# Mutating a minibinder against a RelE/ParE family toxin

The target was a type II toxin-antitoxin system RelE/ParE family toxin from Methanomicrobiaceae.

Target sequence: MTYSLLATKRFRKELSLLDDATKKRVKEALAGLIEDPFTSRPNVDIKQLKNMTPKKYRLRVGDYRIFFYIGNNEIKLLKIADRKTAYKR

Starting binder: NGEEKAKKLLKIIENGPLPNSVLEKIFFNLVELYIDDEAIEELGDKIEKILEEGKKKYGISEKEKEEKLKIFKKAVEKKNEKEEEEALNQ

Backbone model:
């Protein structure tokens, strides 16, 4: 079962700001995510966030969190948060 | 900064009780400070604990606690709707 990825403009910009090694790790994790966005497993660390409507999910890649929604055969990538910067500047 | 602002708003909530209309504004301003939605999940747990403690501290009822939790959840929904709308407009 394979999902298509839809990246928001915000997500694409945030991804572009990461160093090359981190970008590679994120892209590898996303490749795993599209195979099954529901089951958390080694190297595809998925969590469904509590009390979010619509349901929102988080993929963890090192110090980064990728937030996404799951729709009809698609994964909508919204944004990336750094573990160290939980708040707006 | 955002963290300092969040701490100040949390202290205001802890010192309550606040009228629902005031709390609605404070919850929205508070959740808007967050980038990390997992941190908002943790904030929700903290808000529930503060309101539960308010039963003894201020004499708020279980019904009042549940009303105020609904206001918080609505603030999170509003933030998510705004974020999704902004993502579409790019």
């Amino acid at each position: 079962m394979t999902y298509s990825l839809l990246a928001t403009k915000r997500f694409r910009k945030e991804l572009s700001l990461l160093d090359d090694a981190t970008k590679k790790r994120v892209k590898e994790a996303l490749a795993g995510l599209i195979e099954d966005p529901f089951t958390s497993r080694p190297n595809v660390d998925i969590k469904q966030l509590k009390n979010m409507t619509p349901k929102k999910y988080r993929l963890r890649v090192g110090d980064y969190r990728i937030f996404f929604y799951i729709g009809n055969n698609e994964i909508k990538l919204l944004k990336i948060a750094d573990r160290k910067t939980a708040y707006k500047r | 900064n955002g963290e300092e602002k969040a701490k100040k708003l949390l202290k205001i909530i802890e010192n309550g009780p606040l009228p629902n209309s005031v709390l609605e504004k404070i919850f929205f301003n508070l959740v808007e400070l967050y980038i990390d939605d997992e941190a908002i999940e943790e904030l929700g747990d903290k808000i529930e604990k503060i309101l539960e403690e308010g039963k003894k501290k201020y004499g708020i009822s279980e019904k009042e606690k549940e009303e105020k939790l609904k206001i918080f959840k609505k603030a999170v929904e509003k933030k998510n709707e705004k974020e999704e709308e902004e993502a579409l407009n790019q």

All structures and binding outcomes here were computed, not measured.

## Round 1: D36S

D36S was predicted to weaken binding greatly, and the starting binder remained the working design. D36, in the loop before helix 3, had rested against target A86 and hydrogen-bonded to it, backbone to backbone. Serine retains that backbone, yet no reliable complex emerged, suggesting that the acidic side chain also mattered.

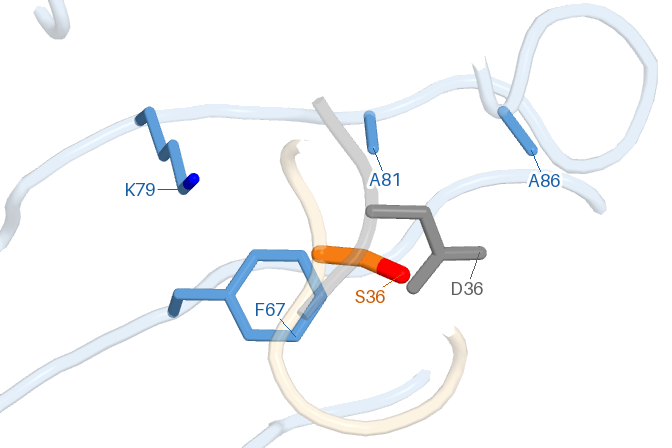
D36S overlaid on the earlier pose near target A81 and A86, with the old side chain gray, the new one orange and target residues blue. Here and below, any dashes link polar atoms that lie close in one sampled model; a bond that most other predictions lack is treated as absent in the text.

## Round 2: E41K and Q90N

E41K with Q90N came out far behind in the prediction and was dropped. No dependable pose was found. In helix 3, E41 had formed a salt bridge with target K47 and lain against L49 and K50, whereas the terminal Q90 only grazed target K9. Placing lysine among lysines was the likelier cause.

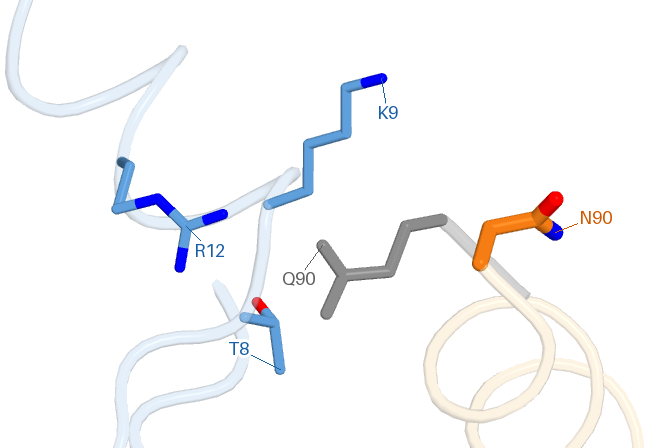
Q90N overlaid on the earlier pose near target T8, K9 and R12.

## Round 3: E3Y and A87G

E3Y and A87G were together expected to hurt, and neither was kept. Tyrosine in helix 1 leaned on target Y87, as glutamate had. In the binder's tail, glycine nearly lost alanine's contact with target T8, perhaps through the missing methyl group or added flexibility.

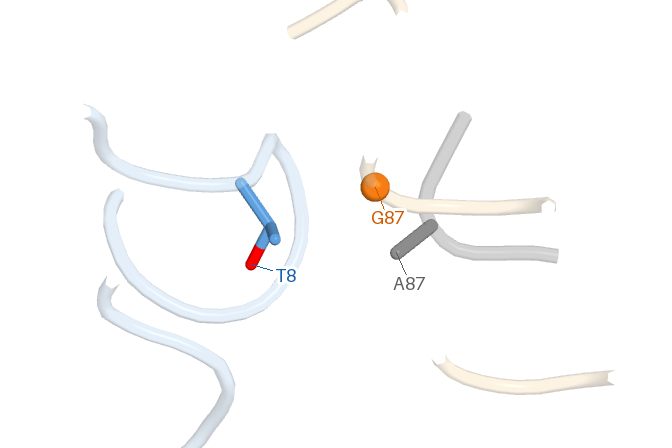
A87G beside target T8.

## Round 4: E32Q and Q90L

The pair E32Q and Q90L was predicted to strengthen binding and became the working design. In helix 2, Q32 gave up the salt bridge to target K88 but kept a backbone hydrogen bond. L90 packed against target L5, A7 and R12 and paired its backbone with L5. A hydrophobic anchor on this strand plausibly explained the gain, although neither mutation was tested alone.

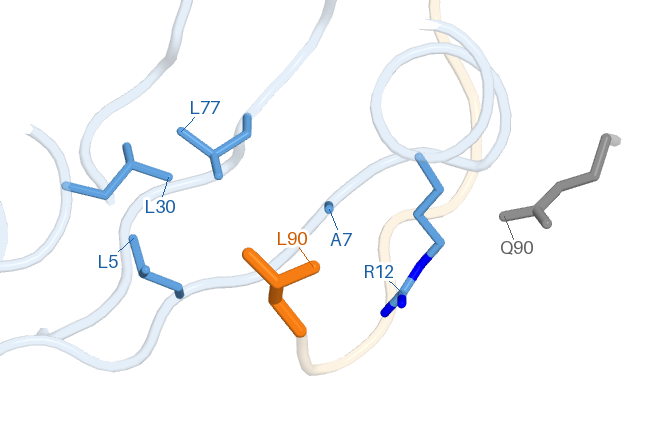
Q90L near target L5, A7 and R12, with the old binder overlaid on the new pose.

## Round 5: L88K and L90I

Combining L88K with L90I was expected to give a much weaker binder, so both tail leucines stayed. Binder L88 had made backbone hydrogen bonds to target A7 and R12; lysine merely brushed target K76. I90 shifted to target L6, A7, T8 and K76, losing the pairing with L5. The tail appeared to have slipped out of register.

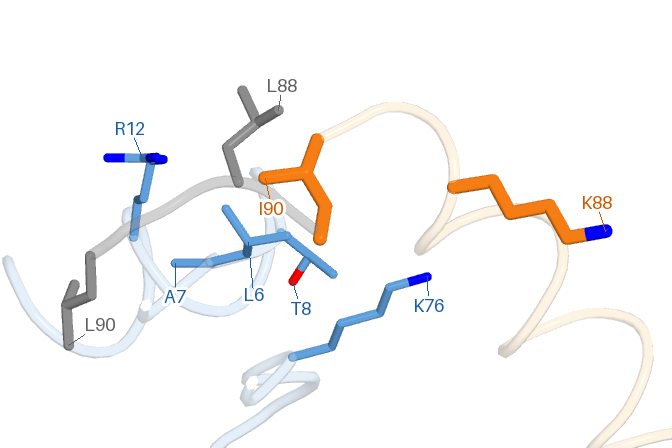
L90I and L88K near target L6, A7, T8, R12 and K76, with the old binder overlaid on the new pose.

## Round 6: I35F and K73E

I35F plus K73E was predicted to be very harmful and was discarded. Loop residue I35 had packed against target R10, Y87 and K88, while K73 in helix 4 touched target N51. The variant had no trustworthy pose, leaving it unclear whether the ring or the reversed charge was responsible.

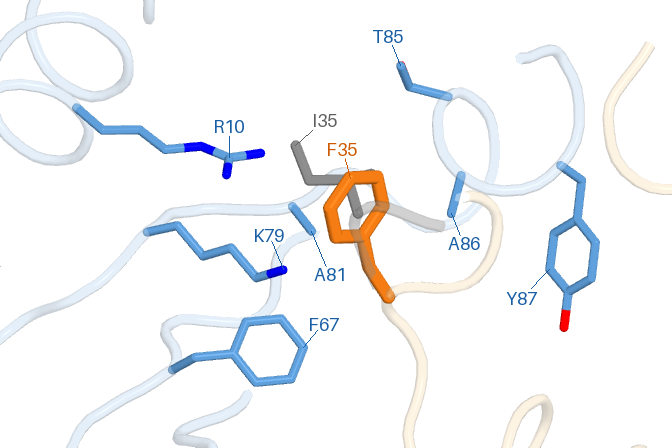
I35F near target R10, K79, A81 and Y87.

## Round 7: A6M

A6M fell far behind in the prediction and was not retained. Alanine in helix 1 had sat against target Y87, but methionine found no stable contact. Binder D36 and V76 also lost their packing on target A81 and M52, respectively, so the longer side chain may have disturbed how the binder sat.

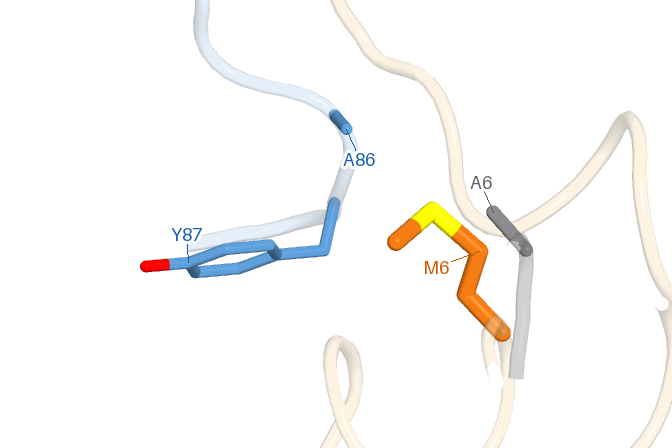
A6M near target A86 and Y87.

## Round 8: I35Y

I35Y was predicted to strengthen binding greatly and joined the working design. Tyrosine preserved the loop's backbone hydrogen bonds to target K79 and A86 and its packing on R10 and K88. It exchanged contact with target Y87 for packing on K79 and A81, and added a hydrogen bond to E14. The ring probably suited the long hydrocarbon stems of the basic residues while carrying its hydroxyl to the glutamate.

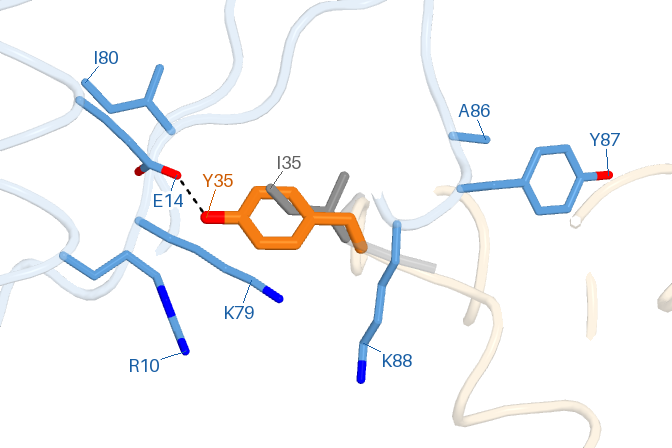
I35Y among target R10, E14, K79 and K88.

## Round 9: N1S and E86K

Together, N1S and E86K were expected to hurt badly, and they were set aside. Neither residue at the binder's first position engaged the target steadily. In the tail, E86 had skimmed target A7, T8 and K9, whereas lysine approached R10. Repulsion may explain why binder E84 and E85 lost their respective salt bridges to target K76 and R10.

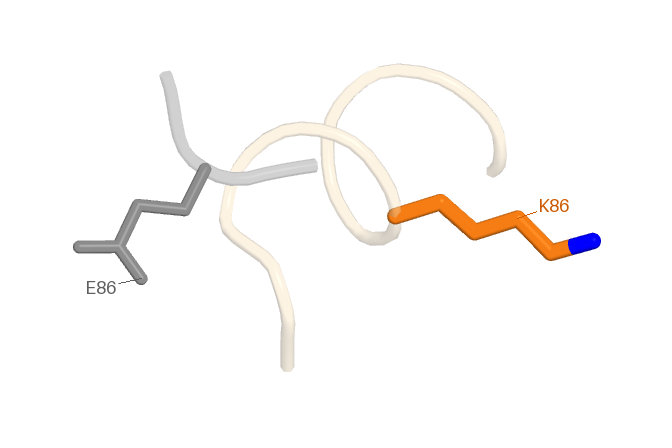
E86K with the old binder overlaid on the new pose, and no target residue near enough to draw.

## Round 10: E83Q

Prediction put E83Q far behind, so glutamate stayed. From helix 4, E83 had formed salt bridges with target K79 and K88. Glutamine is similar in size but neutral, and the absence of a reliable pose suggested that the charge itself was needed.

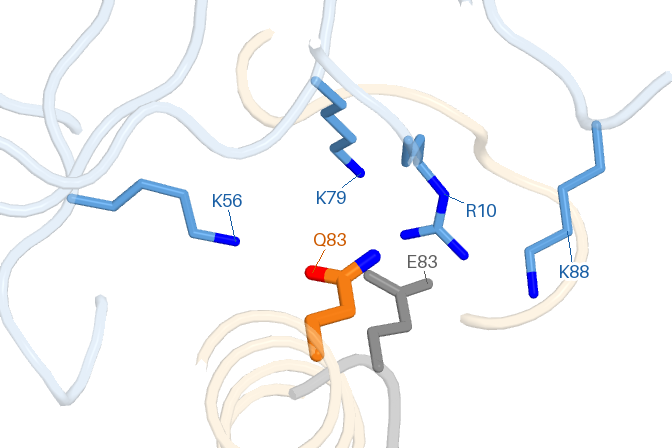
E83Q overlaid on the earlier pose near target R10, K56, K79 and K88.

## Round 11: A6V and Y35E

A6V with Y35E was predicted to weaken binding sharply and was not adopted. Valine packed against target Y87, which alanine by now hardly reached. E35 gained a salt bridge to target R10, but lost the ring's packing on R10, K79 and A81 and brought a negative charge near E14. That exchange probably outweighed the new ion pair.

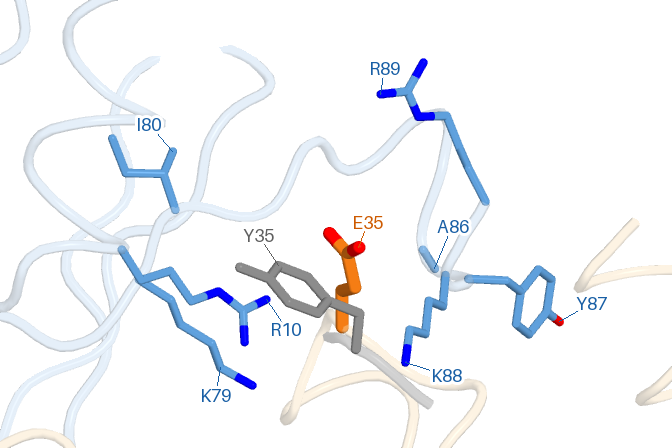
Y35E near target R10, K79 and K88.

## Round 12: D37Q and L90K

A much weaker binder was expected from D37Q and L90K, and both were dropped. In helix 3, D37 had formed salt bridges with target K56 and K79 and touched F67, while L90 held the tail against target L5 and A7. No credible complex was found; losing either the charge or the hydrophobic anchor could explain this.

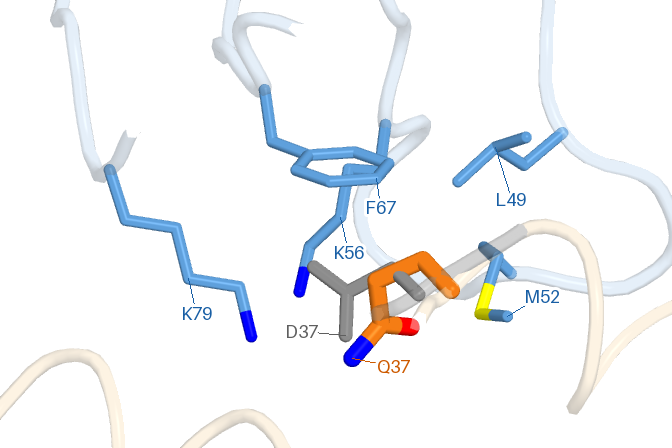
D37Q near target K56, F67 and K79.

## Round 13: D37K and I40V

D37K and I40V, both in helix 3, were predicted to be very harmful and left the working design unchanged. The pose was again uncertain. Lysine would face target K56 and K79 with a like charge, and valine would offer target M52 less surface than isoleucine had. Both D37 replacements implicated the acid, but neither isolated it.

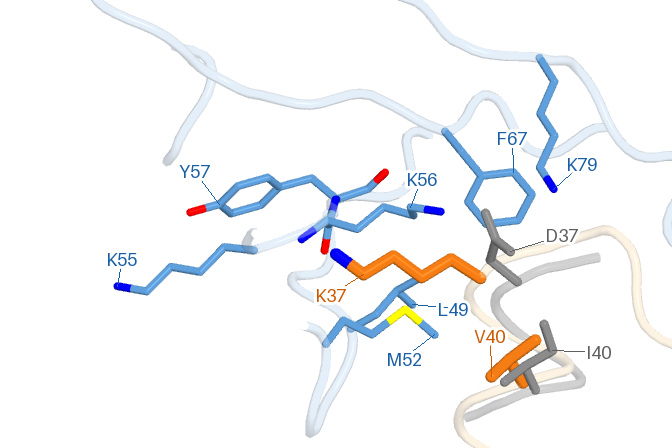
D37K and I40V overlaid on the earlier pose near target M52, K56 and K79.

## Round 14: E3N and E38I

E3N with E38I came out behind in the prediction and was not kept. N3 stayed against target Y87 and added a hydrogen bond to it. In helix 3, isoleucine maintained packing on target L49, R65 and F67 but forfeited glutamate's salt bridges to K47, R58 and R65. Packing apparently could not replace charge in this basic pocket.

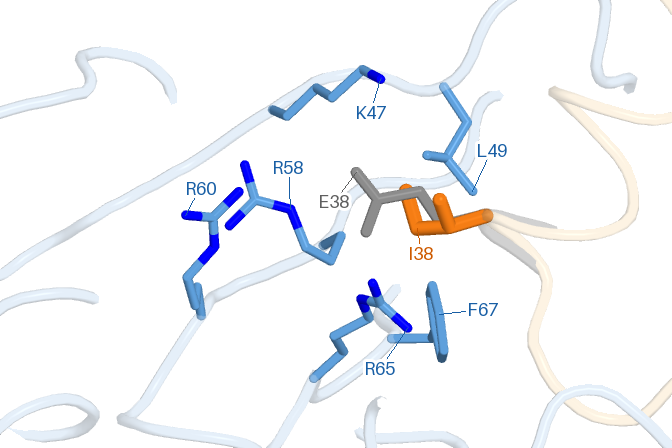
E38I among target K47, L49, R58, R65 and F67.

## Round 15: D36W and D45K

The combination of D36W and D45K was expected to hurt severely and was discarded. It yielded no dependable pose. Tryptophan may have crowded target A81 and A86, where aspartate had fitted, while lysine in helix 3 would turn the D45 salt bridge with target K50 into repulsion.

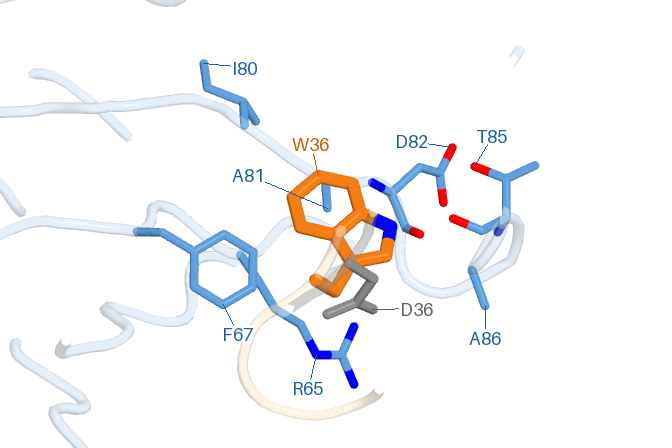
D36W overlaid on the earlier pose near target A81 and A86.

## Round 16: Y35Q

Y35Q was predicted to weaken binding, so tyrosine remained. Glutamine kept the loop's backbone bonds and added hydrogen bonds to the backbone of target T85 and Y87. These seemed to compensate only partly for losing the E14 bond and the packing on target R10, K79 and A81.

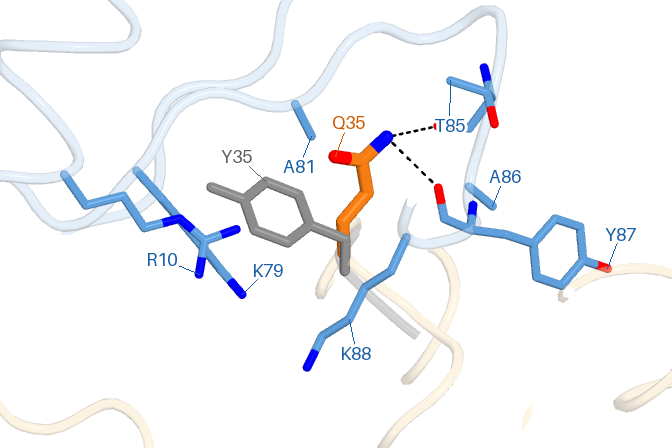
Y35Q near target T85, A86, Y87 and K88.

## Round 17: Y35L

Y35L finished far behind in the prediction and was not adopted. Leucine also kept the backbone bonds and packed against target Y87 and K88, but left R10, K79 and A81 and could not hydrogen-bond to E14. Hydrophobicity alone appeared insufficient here.

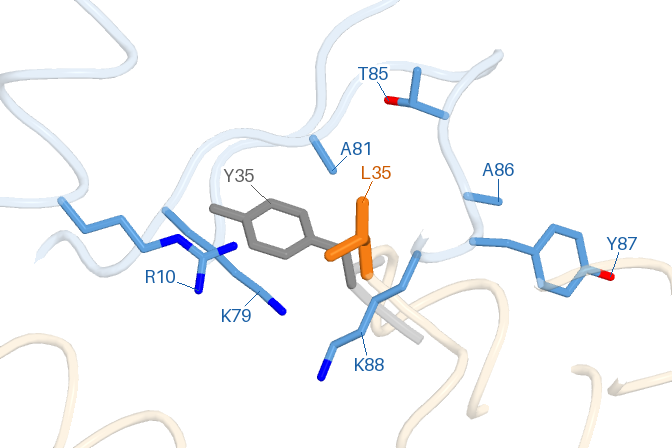
Y35L near target R10, K79, A81, Y87 and K88.

## What the target asks of a binder

The best design, from round 8, carried E32Q, I35Y and Q90L and was expected to be a much stronger binder than the start.

Final binder: NGEEKAKKLLKIIENGPLPNSVLEKIFFNLVQLYYDDEAIEELGDKIEKILEEGKKKYGISEKEKEEKLKIFKKAVEKKNEKEEEEALNL

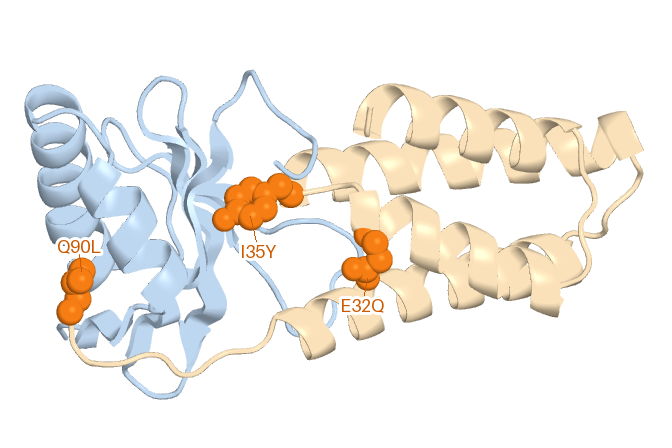
The final complex, with the target pale blue, the binder pale orange and the mutated side chains as orange spheres.

The predictions favored tyrosine at binder position 35, packed among target R10, K79, A81 and K88 and hydrogen-bonded to E14, with the surrounding backbone bonded to target K79, A86 and K88. Isoleucine, leucine and glutamine each fared worse when position 35 was the only difference.

They also favored acidic side chains across this basic surface. Single mutations supported binder D36 and E83. Paired mutations pointed, less firmly, to D37 facing target K56 and K79, E38 facing K47, R58 and R65, and E41 and D45 facing K47 and K50.

At the edges, the preferred design had a small residue at binder position 6 and leucines at 88 and 90, with the tail lying along target L5 to A7. The changes to avoid, by these predictions, were neutralizing the central acids, adding bulk at position 6, and placing lysine in helix 3's contact face or in the tail.